Mutating a minibinder against a SET domain methyltransferase

The target is a SET domain-containing protein-lysine N-methyltransferase from a Methylobacteriaceae bacterium.

Target sequence: MQNSKNRIETDDFRGPVLGRTRVGRVANKGRGLIAAERIVAGEVIEQNLCLVLDLEEGRAIAATRLRHYVYLWEEAAAGDMLALAMGNLSFCNHSSRPNAKIELDKDRALVGLRAAQNIEAGAEVTIDYDYPLEFTVHE

Starting binder sequence: MSKDEKLFLKFAKTPKGKVMVERFSEMFPKMGNLSDEEVELLLSIVFKRFVKEGEKAEEEEKQ

The predicted pose of the binder on its target:
Amino acid sequence: MQNSKNRIETDDFRGPVLGRTRVGRVANKGRGLIAAERIVAGEVIEQNLCLVLDLEEGRAIAATRLRHYVYLWEEAAAGDMLALAMGNLSFCNHSSRPNAKIELDKDRALVGLRAAQNIEAGAEVTIDYDYPLEFTVHE
Amino acid sequence: MSKDEKLFLKFAKTPKGKVMVERFSEMFPKMGNLSDEEVELLLSIVFKRFVKEGEKAEEEEKQ
């Protein structure tokens, strides 16, 4: 009875947008996120569940190579809270000229990726790690 | 089984927990080039977060 849809979609989450990206090799960068199809500006590329870390956990991770797999979740006077994305999004590389943006859903603990411009199939999907986060406001 | 292990499993058996375990299992082999110390740090954080989610699930059951 098992099929190619072994992933579980529940009433408590938006399921991830799937099939639009793959993790692949990027020349001189190791692994990156590759568009599997043409993606139109403004479209949601992917959504991942995440684990929101406390400040101590975030500081510990930031001092290691694991820092490459976390995203800014919230800025506060006591320090930055980070989120570990669970899925392909965690392999998205930085660019100073990115074609996508991170978009947070605080209510559902999702880290999402939205196209900032048209992205052709086979192109690497990139974000600016230092760019201010955009939030999904209660809409 | 320890208290923390019971709480971990409580969350891991929820619909959200099952999805997270599945996604982490797919993600973890791809991370590459982590030292043993970094792996231990990552796993300890994931465990701690699951335990805290398990604690929340227990508190909700008391209401």
């Amino acid at each position: 009875m098992q099929n190619s849809k072994n992933r579980i979609e529940t009433d408590d989450f938006r399921g991830p947008v799937l099939g639009r990206t793959r993790v692949g090799r990027v020349a001189n960068k190791g692994r990156g996120l590759i568009a599997a199809e043409r993606i139109v500006a403004g479209e949601v590329i992917e959504q991942n569940l995440c684990l929101v870390l406390d400040l101590e956990e975030g500081r510990a991770i930031a001092a290691t190579r694991l820092r490459h797999y976390v995203y800014l979740w919230e800025e506060a006077a006591a320090g930055d809270m980070l989120a570990l994305a669970m899925g392909n999004l965690s392999f998205c590389n930085h660019s100073s000229r990115p074609n996508a943006k991170i978009e947070l859903d605080k209510d559902r603990a999702l880290v999402g990726l939205r196209a900032a411009q048209n992205i052709e199939a086979g192109a690497e999907v990139t974000i600016d790690y230092d760019y201010p986060l955009e939030f999904t406001v209660h809409e | 089984m320890s208290k923390d292990e019971k709480l971990f499993l409580k969350f891991a058996k929820t619909p959200k927990g099952k999805v997270m375990v599945e996604r982490f299992s797919e993600m973890f082999p791809k991370m590459g080039n982590l030292s043993d110390e970094e792996v231990e740090l990552l796993l300890s954080i994931v465990f701690k977060r699951f335990v805290k989610e398990g604690e929340k699930a227990e508190e909700e059951e008391k209401q």

However plausible they look, the structures and binding effects described here are computed, not measured.

E38S/I45A is predicted to weaken binding to the target. Both positions lie in the binder's third helix. E38 rests against target T64, R65 and L66 and hydrogen bonds to the R65 backbone, whereas serine keeps only the L66 contact. Binder I45 packs against target E57 and I61, which alanine hardly reaches. Binder N33 and L41 lose contacts too, suggesting that the shorter side chains loosen this whole patch.

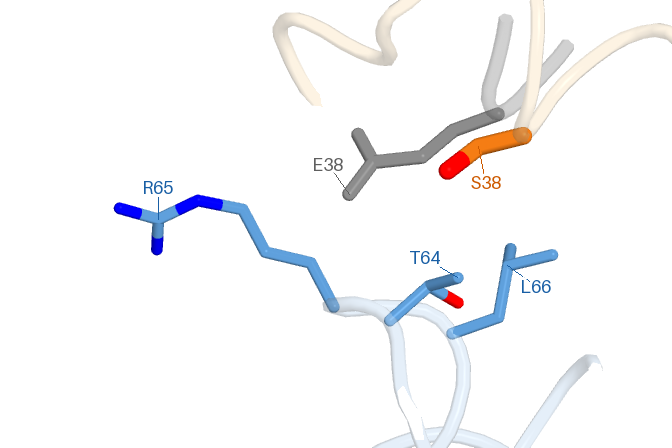
E38S is shown with the old side chain in gray, the new one in orange, and target T64, R65 and L66 in blue. Throughout, dashed lines are the polar contacts of just the one model drawn; the text follows the consensus of the predictions, so the two can differ.

Once L41W/L42Q is made, the binder is expected to grip the target far more loosely than the starting design does. In the third helix, L41 touches target A60, I61 and L66, and L42 also meets L66. The mutant cannot be placed reliably on the target, so its contacts are unknown. A bulky ring and a polar amide could each disturb this nonpolar patch.

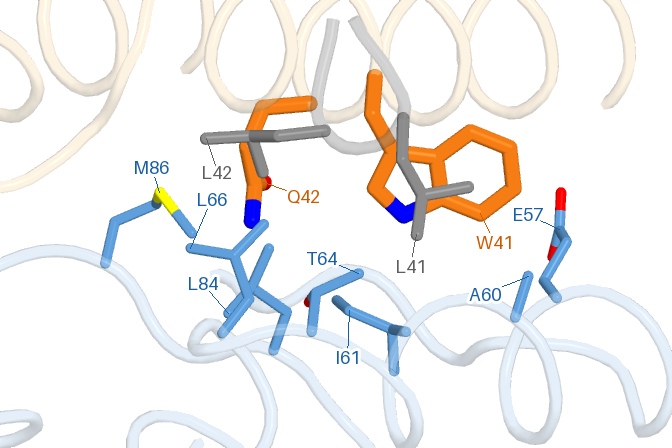
L41W/L42Q is shown with target A60, I61, L66 and L84.

The modelled interaction between the target and the E26A/L42K mutant suffers greatly. E26, in the binder's second helix, has no lasting target contact, while L42 lies against target L66. Again no dependable bound arrangement emerges. A charge beside that leucine is the likelier problem, though neither mutation is tested alone.

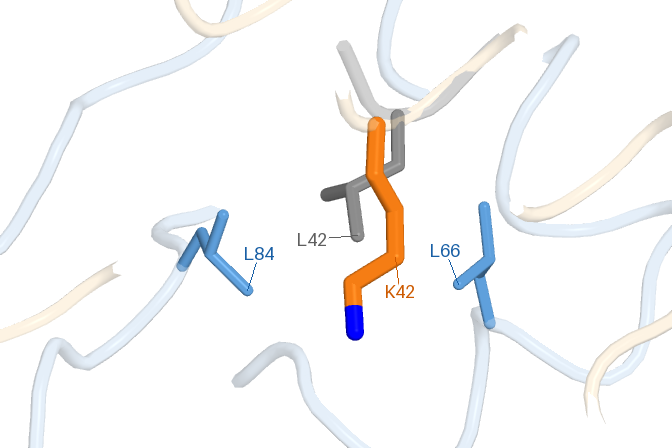
L42K, laid onto the earlier design's pose, is shown with target L66 and L84.

Owing to R23K/L41W, the predicted complex weakens sharply. Beforehand, R23 in the binder's second helix leans on target M86, and binder L41 fits against target A60, I61 and L66. Afterward, the binder's placement is uncertain. Both mutants containing L41W fare badly, which hints that tryptophan is too large here, but each carries another mutation.

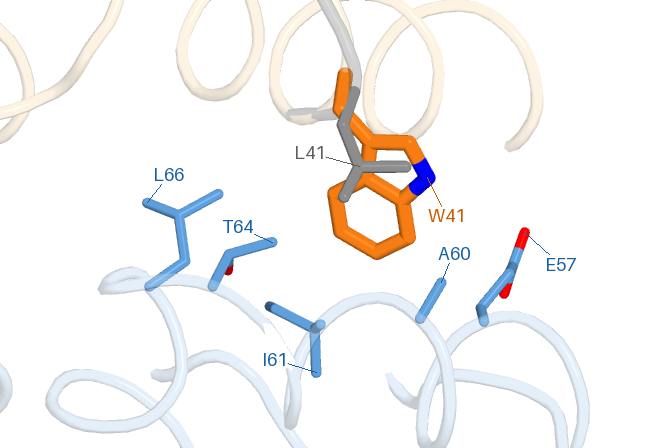
L41W is shown with target E57, A60, I61, T64 and L66.

The E38A/L42F mutant's computed affinity is seemingly lower than that of the starting design. Alanine still touches target T64 and L66 but gives up the packing and hydrogen bond with R65. Phenylalanine keeps target L66 and adds L84. Contacts also shift elsewhere: binder F24 gains target L51, binder V46 loses it, and binder R49 loses its salt bridge to target D54. Both mutants that shorten E38 lose ground, so its hold on target R65 may matter.

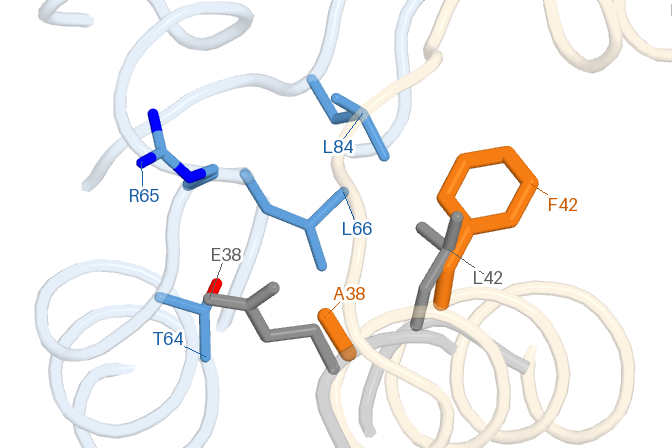
E38A/L42F is shown with target T64, R65, L66 and L84.

Assuming the binder acquires R23S, the complex is predicted to be more stable. Arginine packs against target M86, while serine only brushes M86 and G87. Earlier in the second helix, binder P15 and V19 now reach target F13, and V19 also meets target P16, although a few contacts elsewhere disappear. Removing a long, charged side chain may let the helix settle better. The R23S mutant becomes the best design so far, and the mutation is carried forward.

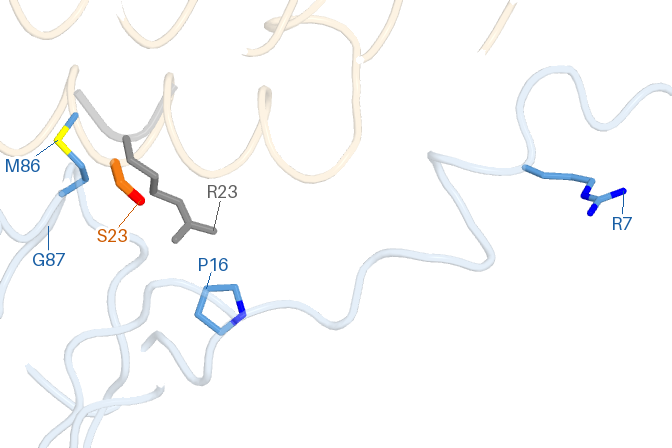
R23S is shown with target R7, P16, M86 and G87.

M27R/N33Q greatly weakens predicted binding relative to the best design so far. M27, in the binder's second helix, nestles among target L84, M86, G87 and F91. Arginine touches target Y69 and M86 and hydrogen bonds to S90 and the G87 backbone, but leaves L84 and F91. In the binder's loop, N33 has a backbone hydrogen bond to target R65, which glutamine merely grazes. The new polar bonds may not repay the lost nonpolar packing, though either mutation could be responsible.

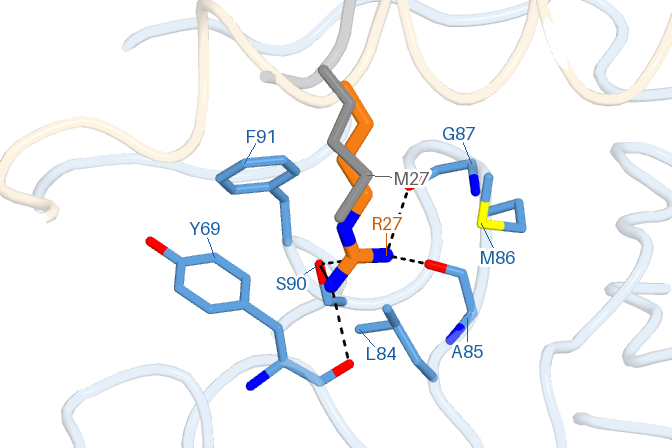
M27R is shown with target Y69, L84, M86, G87, S90 and F91.

With M20V in place, the binder is expected to hold the target more loosely than the best design so far does. From the second helix, M20 reaches target L49 and L51. Valine keeps L49 but exchanges L51 for target M86, and binder M27 slips off target L84. The short, branched side chain probably lacks the reach this site needs.

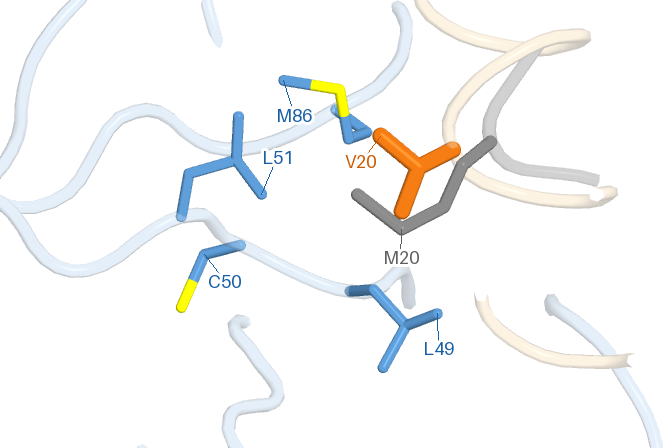
M20V is shown with target L49, C50, L51 and M86.

The predicted interaction between the target and the P15Y mutant suffers. Proline, at the start of the binder's second helix, sits against target F13. Tyrosine lies against target G15 instead, and binder K16 and V19 also lose F13. The larger ring appears to disrupt its neighbors' packing.

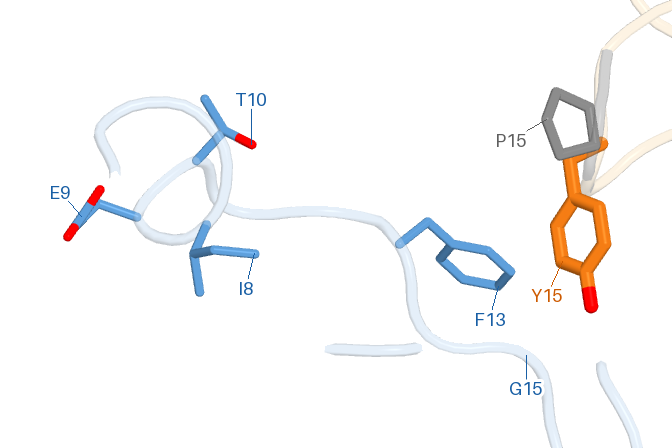
P15Y is shown with target I8, E9, T10, F13 and G15.

Owing to L41K, the modelled complex becomes much weaker. Leucine contacts target A60, I61 and L66, while lysine trades I61 for T64. Binder S23 gains packing with target M86 and binder R49 regains its salt bridge to target D54, but these do not compensate. This single mutation suggests that a charge is costly against so nonpolar a surface.

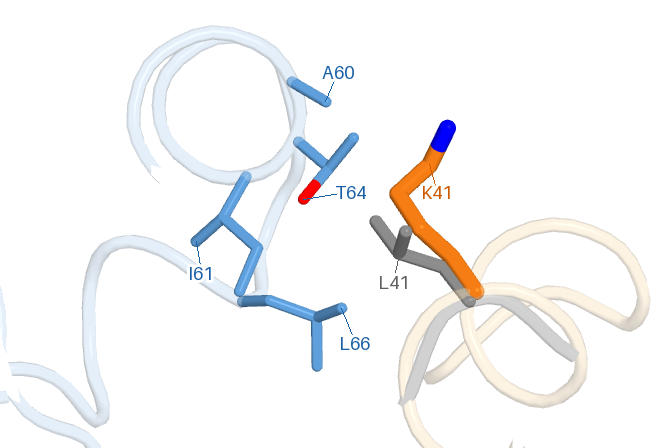
L41K is shown with target A60, I61, T64 and L66.

The T14N mutant's predicted affinity seems about the same as that of the best design so far. Neither threonine nor asparagine makes a persistent target contact from this binder loop, which probably explains the indifference. The mutation is not kept.

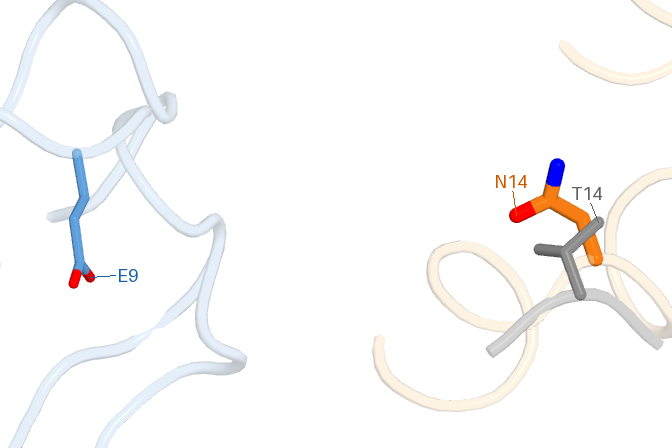
T14N is shown with target E9.

If the binder acquires M27V, the complex is expected to be far less stable. Valine retains target G87 and F91 but loses methionine's contacts with L84 and M86. With no other mutation involved, this points to the value of a long side chain that spans the patch. Valine's poorer fit to helices may add to the cost.

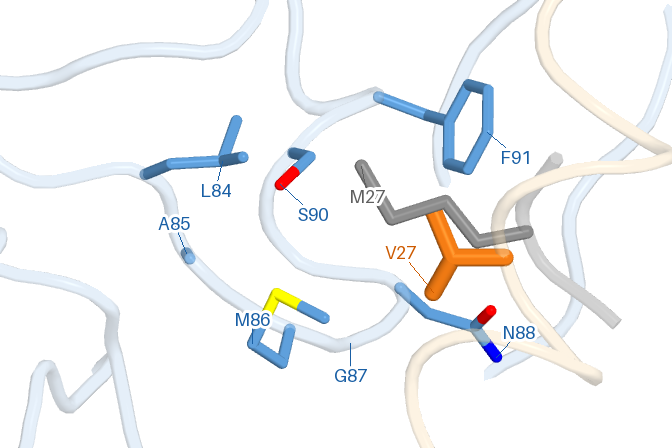
M27V is shown with target L84, M86, G87 and F91.

M27L/K30A weakens computed binding to the target. Leucine holds target M86 and F91 but misses L84 and G87. At the end of the binder's second helix, alanine preserves K30's contact with target F91 and its backbone hydrogen bond to target R31, but loses target V23. Binder M31 also moves off F91 and onto target L66. The result fits a preference for methionine at position 27, although K30A may contribute.

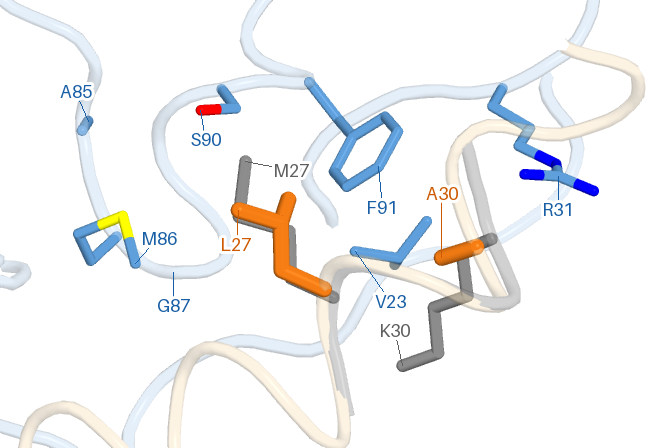
M27L/K30A is shown with target V23, R31, M86, G87 and F91.

Once N33D/E53L is made, the binder is predicted to grip the target more tightly than the best design so far does. Aspartate keeps the loop's backbone hydrogen bond to target R65 and brings a negative charge near that arginine. In the third helix, binder E53 has no stable contact, and its leucine replacement only skims target L51. Meanwhile, binder F50 gains L51, binder S23 packs against target M86, and binder R49 bridges to target D54 while losing a hydrogen bond to the target V52 backbone. The benefit may be partly indirect and cannot be assigned to one mutation. Both are carried forward.

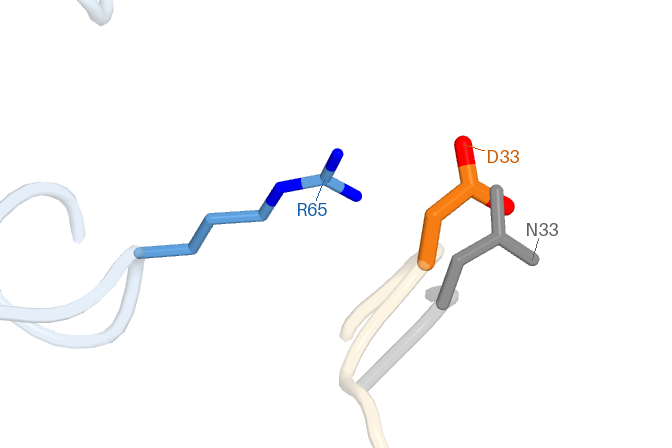
N33D is shown with target R65.

The modelled interaction between the target and the K30L/K48R mutant benefits. Leucine keeps lysine's packing against target V23 and F91 but drops the backbone hydrogen bond to target R31. In the third helix, K48 forms salt bridges with target D54 and E57, whereas arginine pairs only with E57. Binder I45 gains target L53. These contacts do not readily explain the gain, though an uncharged leucine may suit its nonpolar partners better. Both mutations join the best design so far.

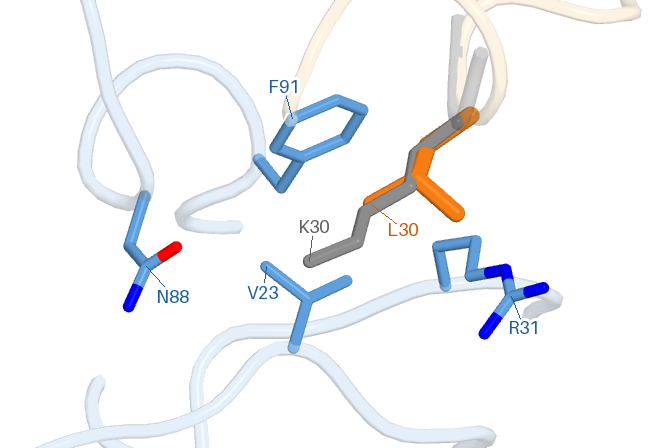
K30L is shown with target V23, R31, N88 and F91.

As a result of M20F/V46Y, the complex is predicted to weaken greatly. Binder M20 lies along target L49, C50 and L51, and phenylalanine loses C50. In the third helix, V46 touches target L51, while tyrosine meets target M86 instead. Binder I45 gains target I61, but binder M31 and D33 lose target F91 and Y69, respectively. The added rings may crowd the interface and displace the loop, though their separate effects are unknown.

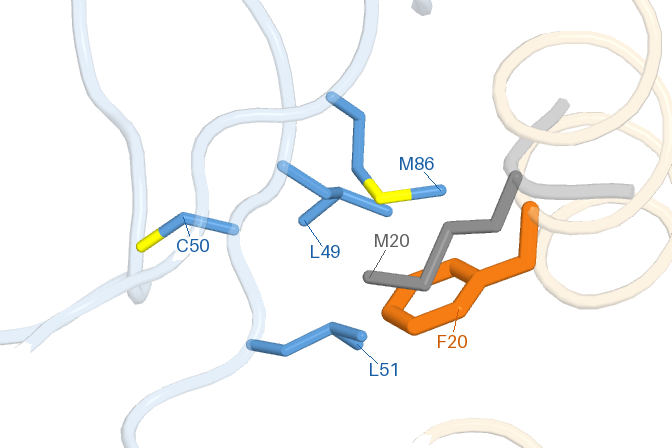
M20F is shown with target L49, C50, L51 and M86.

The best design overall carries R23S/K30L/N33D/K48R/E53L. It is predicted to bind far better than the starting design, and its interface is modelled with confidence.

Final binder sequence: MSKDEKLFLKFAKTPKGKVMVESFSEMFPLMGDLSDEEVELLLSIVFRRFVKLGEKAEEEEKQ

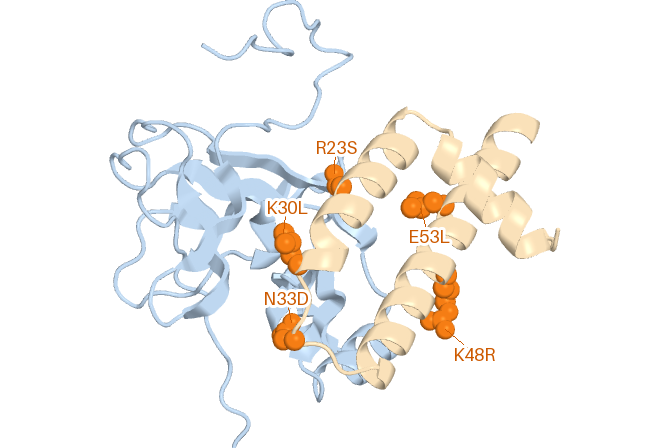
The final complex is shown with the target in pale blue, the binder in pale orange, and side chains that differ from the start as orange spheres.

The predictions favor a binder that covers this target's nonpolar surface with flexible, medium-sized hydrophobic side chains. In the second helix, that means M20 against target L49, C50 and L51, and M27 across target L84, M86, G87 and F91. In the third helix, it means L41 and L42 around target L66, I45 against target L53 and E57, and V46 against target L51. The evidence is firmest for binder positions 20, 27 and 41, each of which is mutated alone.

Around this core, the predictions favor proline at binder position 15, a small serine at 23, and a glutamate at 38 that reaches target R65. The best design also keeps positive side chains at 48 and 49 facing target D54 and E57. Aspartate at 33 with leucine at 53, and leucine at 30 with arginine at 48, are supported only as pairs. The changes to avoid, by these predictions, are shortening the core methionines, putting charged or polar groups into the nonpolar patches, and adding large aromatic rings where smaller side chains already fit.